An arginine stands at the edge of this site on the chemotaxis protein CheW from Rhodospirillaceae, its long, charged side chain set among acidic residues and beside a stretch of valines. Here we follow a 70-residue minibinder as a script makes substitutions in it. Every structure and binding effect described is computed, and none has been measured.

Target sequence: MTANPAPRSPGSGPPRGLSAAATEVRSTQADTQYVTVGVDREVFALDVACVREVIDPQPFTRLPNMPPSVCGMIDVRHQSVPVFDLRVTFGLSSGEQTEHTRIVVLEVPFGDRAAVLGALTDRVFEVTALDEADIEAPPELGGAWRSPAVAGLGRRKGHLVVVLDIAKVFSLTDLTMASADDIRL

Starting binder: MSRFLRRLARRLAAMRRYFREHPFPGDLEELRALKDRVVAGIRDPEIARQAEILFLQARIRVQNDRDARQ

Predicted starting complex, target first:
């Protein structure tokens, strides 16, 4: 019964509190950068690492039996990409496209590969870090904001921002569809 | 480590200076083509990622500025 005592003397390394010389990159940023988007009256933050491109809407090609959350397919640099309506995905009220409507093309890790899909948004604001992260929910929000798809809440320019865990926004079926190497007609 | 970070910072600064002196294209197709050429020439993955973020910011601004003029 030999305890395993020795392994650690990591604490005897450089003293804590030494603000290192290294760039301290570890400090790291903290400031994850997001693309902020508007959907209905809400603002969502998408990790910029998942965003490939922001494009204008184009005509959708619809296929039989697409789920209600799918607007259709578009061609992005010779790849057929399904576009998901975030209003429907989040159960928000329907709306019409405007001059501000954008498709955010996302790459979402999925198993050993990536799903590529579009997210139809009412508008795209900017690429930014949040002014505040991991804030507590206001009481008026209730329990509806709690979802596996929500990584947290934050604030930007005075507005509440819902940080999404984009990998959990879409169902397994949606991600499977969006990860196909080639979509046959 | 600090050598790596200094090189990263210098290359990003040079890229930002270049684009300050040579504004991003106002045509979204030209902007995307420029991004693809620039990023393809970057060997360091972290520098490439930062460049892609800069181009994404530029694209969003061009799109929003276009809407404001209309």
């Amino acid at each position: 019964m030999t305890a395993n005592p020795a392994p650690r003397s990591p604490g005897s390394g450089p003293p804590r509190g030494l603000s290192a010389a290294a760039t301290e990159v570890r400090s790291t940023q903290a400031d994850t950068q997001y693309v902020t988007v508007g959907v209905d009256r809400e603002v969502f933050a998408l990790d910029v690492a998942c965003v490939r491109e922001v494009i204008d809407p184009q005509p959708f090609t619809r296929l039989p039996n697409m789920p209600p959350s799918v607007c259709g397919m578009i061609d992005v640099r010779h790849q057929s990409v399904p576009v998901f309506d975030l209003r429907v995905t989040f159960g928000l009220s329907s709306g019409e496209q405007t001059e501000h409507t954008r498709i955010v093309v996302l790459e979402v890790p999925f198993g050993d590969r990536a799903a590529v899909l579009g997210a139809l948004t009412d508008r795209v604001f900017e690429v930014t870090a949040l002014d505040e992260a991991d804030i507590e929910a206001p009481p008026e929000l209730g329990g509806a904001w709690r979802s596996p798809a929500v990584a947290g809440l934050g604030r930007r320019k005075g507005h509440l921002v819902v940080v999404l865990d984009i990998a959990k926004v879409f169902s397994l079926t949606d991600l499977t569809m969006a990860s196909a190497d080639d979509i046959r007609l | 480590m600090s050598r790596f970070l200094r090189r990263l910072a210098r290359r990003l600064a040079a890229m930002r200076r270049y684009f300050r002196e040579h504004p991003f294209p106002g045509d979204l197709e030209e902007l995307r083509a420029l991004k693809d050429r620039v990023v393809a020439g970057i060997r360091d993955p972290e520098i490439a990622r930062q460049a892609e973020i800069l181009f994404l910011q530029a694209r969003i601004r061009v799109q929003n500025d276009r809407d404001a003029r209309q």

That arginine is CheW's Arg102, and the binder's third helix meets it with Gln63, Asn64 and Asp67. Earlier in the same helix, Ile53, Leu56, Gln57 and Ile60 lie against the valines. Each mutant is compared with the baseline, the best binder up to that point.

The first mutant changes glutamine 57 to glutamate and glutamine 63 to histidine, and predicted binding is weaker. Glu57 still rests on the target's Val127, and His63 adds contacts with its Ile55 and Asp56, but the binder's Leu56 parts from target Val54. That loss may matter, though neither substitution can be singled out.

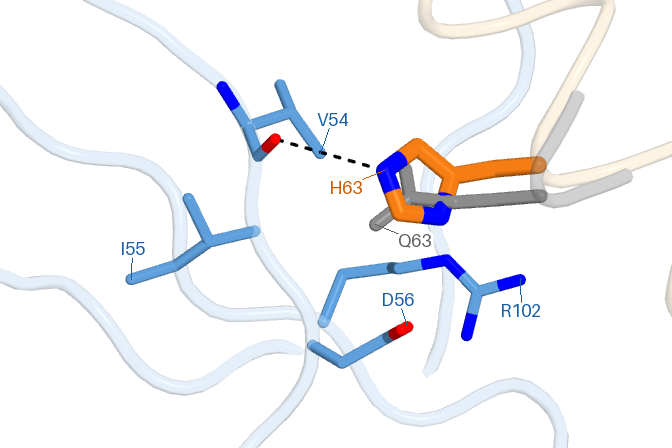
Glutamine 63 to histidine, with the old side chain gray, the new one orange, and target Val54, Ile55, Asp56 and Arg102 blue. In every panel, a dashed line is a polar contact in that particular model; some don't hold up in repeat predictions, and the text doesn't count them.

With arginine 59 to tyrosine and isoleucine 60 to leucine, predicted affinity falls sharply. In the baseline, Arg59 hydrogen-bonds to the backbone of CheW's Val54, while Ile60 nestles against its Val54, Val124 and Glu126. The mutant cannot be placed reliably on the target, leaving the cause open.

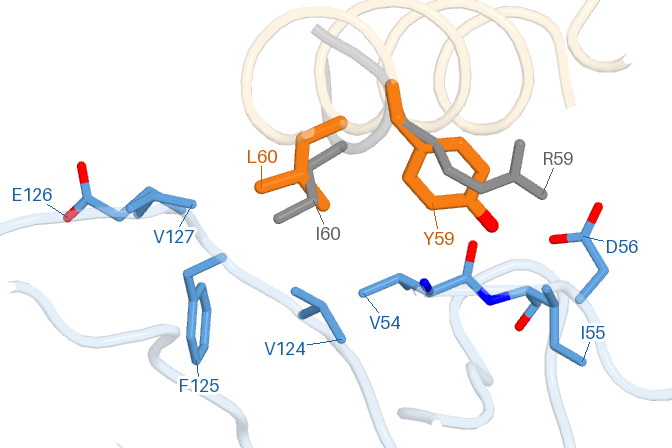
Arginine 59 to tyrosine and isoleucine 60 to leucine, overlaid on the earlier pose near target Val54, Val124 and Glu126.

Changing asparagine 64 to glutamine is expected to reduce affinity. The longer amide keeps the hydrogen bonds to the backbone of target Val124 and Phe125 but loses the one to Arg102, and the binder's Leu5 leaves target Val25. Asparagine may simply be the better-fitting amide here.

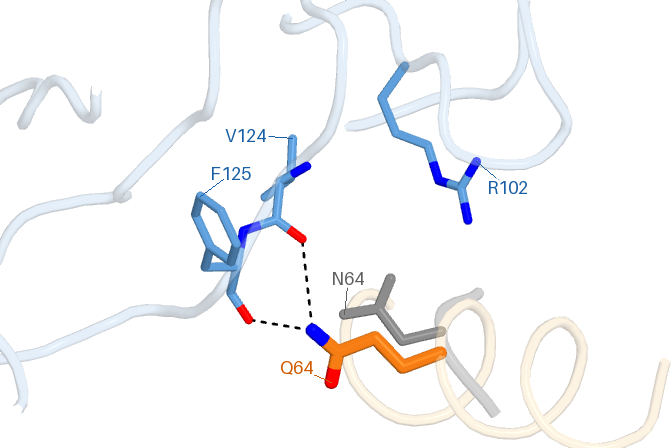
Asparagine 64 to glutamine beside target Arg102, Val124 and Phe125.

Arginine 59 to phenylalanine leaves predicted binding about the same, and the baseline stays. The ring cannot hydrogen-bond to target Val54 and finds no lasting partner, so that bond looks dispensable. The binder's Leu5 and Leu56 also lose touch with target Val25 and Val54, respectively, which suggests these losses alone do not explain the earlier drops.

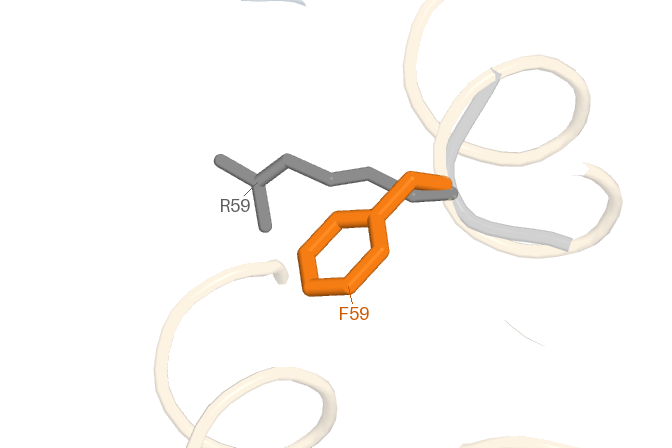
Arginine 59 to phenylalanine, with the old binder overlaid on the new pose and no target residue near enough to draw.

Next come arginine 32 to tyrosine and isoleucine 53 to tyrosine, and the modelled interaction gets much weaker. Arg32, in the second helix, starts near CheW's similarly charged Arg77, and Ile53 touches its Val48. A bulky ring might crowd that valine, but with no dependable pose for the mutant this is only a guess.

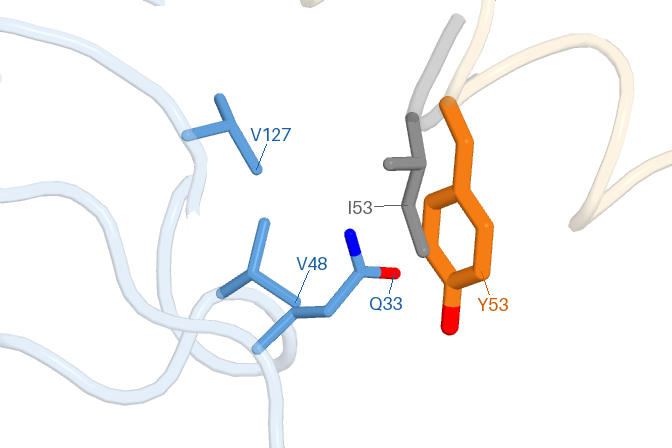
Isoleucine 53 to tyrosine, overlaid on the earlier pose near target Gln33, Val48 and Val127.

Changing glutamine 63 to methionine is expected to enhance affinity. The side chain gives up a hydrogen bond to the backbone of target Val54 and instead lies across Val54, Ile55, Asp56 and Arg102, while its own backbone still bonds to Arg102. A flexible, nonpolar chain seems to suit this surface better than an amide. Although Leu5 again leaves target Val25, this mutant becomes the baseline.

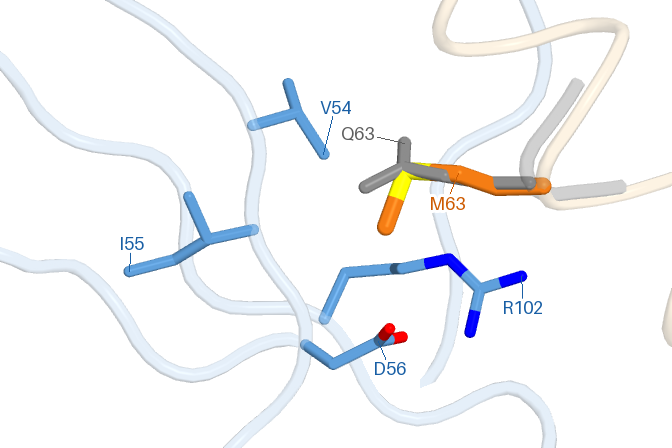
Glutamine 63 to methionine among target Val54, Ile55, Asp56 and Arg102.

With phenylalanine 24 to serine and lysine 35 to arginine, predicted affinity rises. Position 24, in a binder loop, has no persistent contact with CheW in either form, and position 35, in the second helix, keeps a positive charge near target Arg77. The contacts do not explain the gain. Both substitutions carry forward.

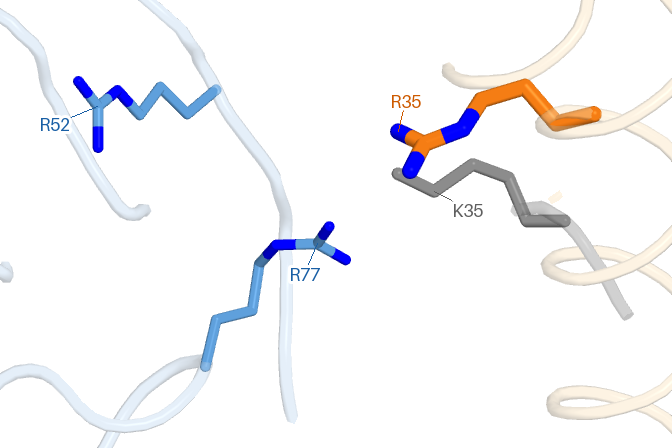
Lysine 35 to arginine near target Arg52 and Arg77, with the old binder overlaid on the new pose.

Arginine 49 to aspartate, paired with leucine 56 to methionine, makes predicted binding weaker. Position 49 in the third helix has no stable target partner before or after. Met56 keeps leucine's contacts with CheW's Val51, Glu53 and Val127 but misses Val54, and the binder shifts. Branched leucine may seat the helix better, though the charge reversal could also contribute.

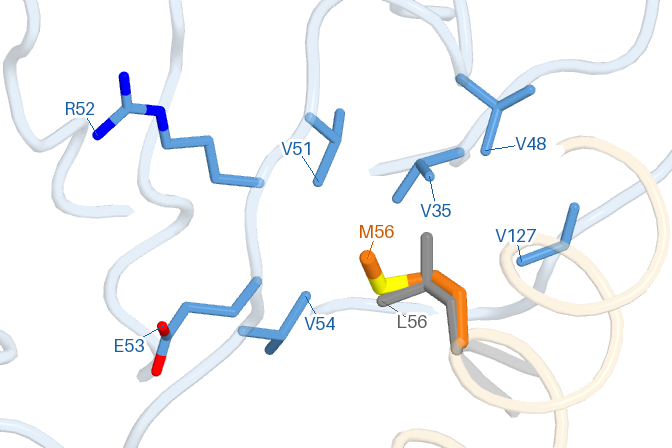
Leucine 56 to methionine with target Val51, Glu53, Val54 and Val127.

Tyrosine 18 to arginine, paired with isoleucine 53 to proline, makes predicted binding stronger. Position 18, in the first helix, holds no lasting contact either way, and Pro53 sits against target Val48 as isoleucine does. Proline often disrupts helices but is evidently accommodated in this model. The contacts reveal no cause, and both substitutions join the baseline.

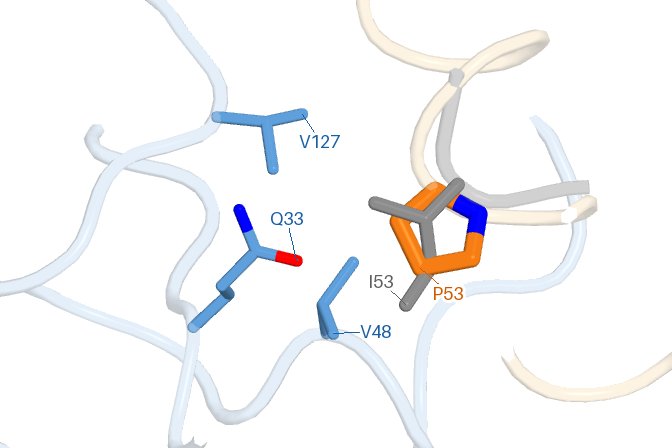
Isoleucine 53 to proline beside target Gln33, Val48 and Val127.

The next mutant takes isoleucine 60 to methionine and glutamine 70 to tyrosine, and predicted affinity falls. Met60 retains isoleucine's partners and also reaches target Val35, while the binder's terminal residue loses a glancing touch with target Glu99. Methionine's flexibility might cost more than its reach earns, but the two effects are not separated.

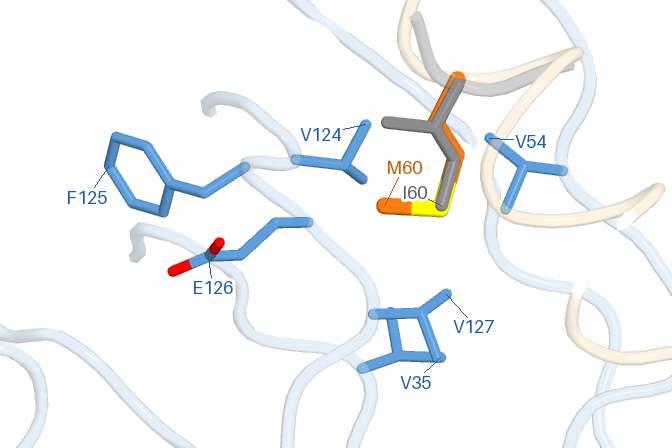
Isoleucine 60 to methionine among target Val35, Val54, Val124 and Glu126.

On changing arginine 66 to tryptophan, the modelled interaction gets weaker. Arg66, late in the third helix, forms a salt bridge with CheW's Asp56 despite lying near its Arg102. Tryptophan engages neither, and the binder's Arg35 also moves away from target Arg77. The salt bridge appears to be worth more than relief from nearby like charges.

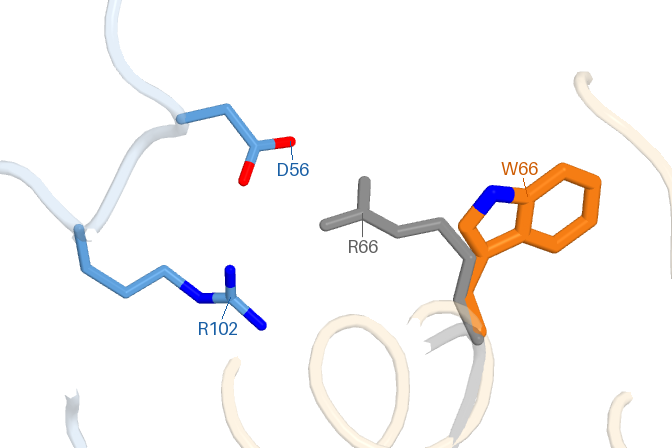
Arginine 66 to tryptophan near target Asp56 and Arg102.

Asparagine 64 to lysine with glutamine 70 to leucine leaves predicted affinity essentially unchanged, so neither is kept. Lys64 exchanges hydrogen bonds with target Arg102 and Val124 for packing against Phe125 and a bond to its backbone. Binder positions 67 and 70 lose touch with target Glu99 and Met63 loses its bond to Arg102, while the binder's Arg32 settles against target Arg77. Gains and losses may roughly cancel.

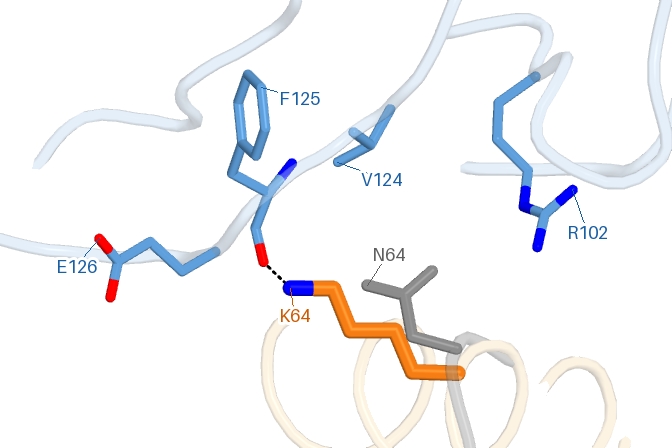
Asparagine 64 to lysine with target Arg102, Val124, Phe125 and Glu126.

Arginine 32 to aspartate and aspartate 67 to glutamate together are expected to reduce affinity greatly. Asp32 removes a like charge near CheW's Arg77 without pairing with it. Glu67 preserves the contact with target Glu99 and the salt bridge to Arg102, and adds a hydrogen bond to His100. These contacts look favorable and do not account for the result.

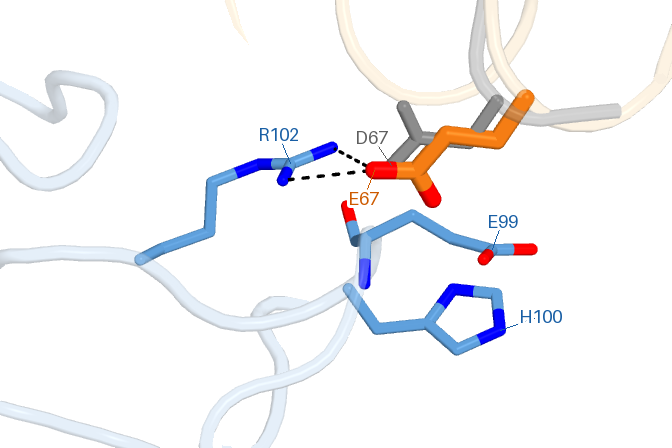
Aspartate 67 to glutamate beside target Glu99, His100 and Arg102.

After proline 53 to asparagine and glutamine 57 to valine, predicted binding is far weaker. In this baseline, Gln57 lies against target Glu126 and Val127 and hydrogen-bonds to the latter's backbone. Valine keeps only the packing with Val127, and Asn53 merely grazes target Val48. The binder shifts, separating Ile60 from target Glu126 and breaking Met63's bond to Arg102, so loosening this end may disturb the whole helix.

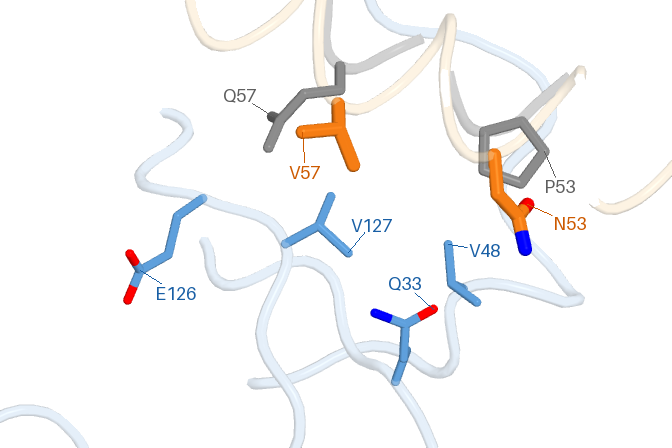
Proline 53 to asparagine and glutamine 57 to valine near target Val48, Glu126 and Val127.

With arginine 32 to glutamate and glutamine 57 to histidine, predicted affinity falls. Glu32 only brushes CheW's Arg77 despite their opposite charges. His57 still touches target Val127 but loses the backbone bond and the Glu126 contact, and Ile60 and Met63 suffer the same losses as in the previous mutant. This hints that glutamine helps position the helix, although it is never replaced alone.

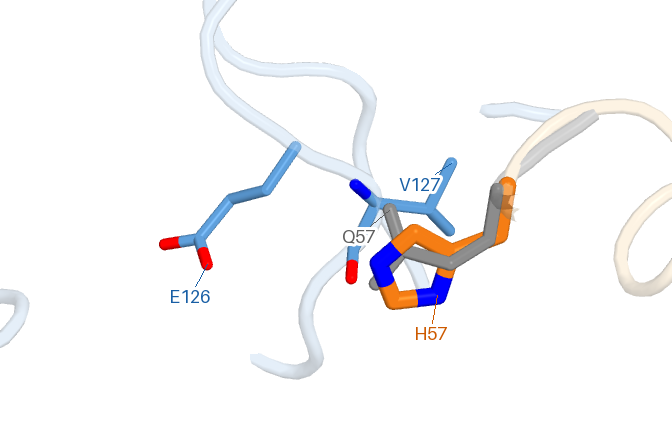
Glutamine 57 to histidine beside target Glu126 and Val127.

The best design carries tyrosine 18 to arginine, phenylalanine 24 to serine, lysine 35 to arginine, isoleucine 53 to proline and glutamine 63 to methionine. Its predicted binding is far stronger than the starting binder's, and its interface is modelled with confidence.

Final binder: MSRFLRRLARRLAAMRRRFREHPSPGDLEELRALRDRVVAGIRDPEIARQAEPLFLQARIRVMNDRDARQ

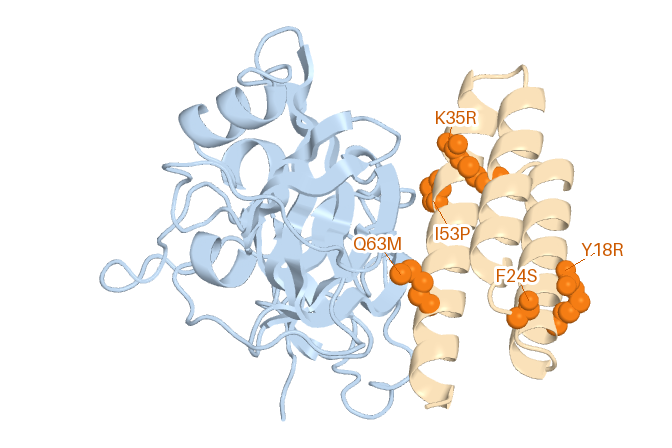
The final complex, with CheW pale blue, the binder pale orange, and side chains that differ from the start as orange spheres.

Against CheW, the predictions favor a helix that covers the valines with nonpolar side chains: Pro53 on target Val48, with Leu56, Ile60 and Met63 around target Val54. Methionine at 63 is the only gain traced to a single substitution. Around this core, they favor the amides Gln57 and Asn64 for reaching the target's backbone, and Arg66 and Asp67 for salt bridges with its Asp56 and Arg102, respectively. Position 59 accepts phenylalanine in place of arginine.

The predictions argue against lengthening Asn64 to glutamine or replacing Arg66 with tryptophan. With less certainty, since these substitutions come in pairs, they also discourage tyrosine or asparagine at 53 and replacing Leu56, Gln57, Ile60 or Asp67. The same goes for Arg32: it looks awkward beside the target's Arg77, yet every mutant that removes it is predicted to bind more weakly.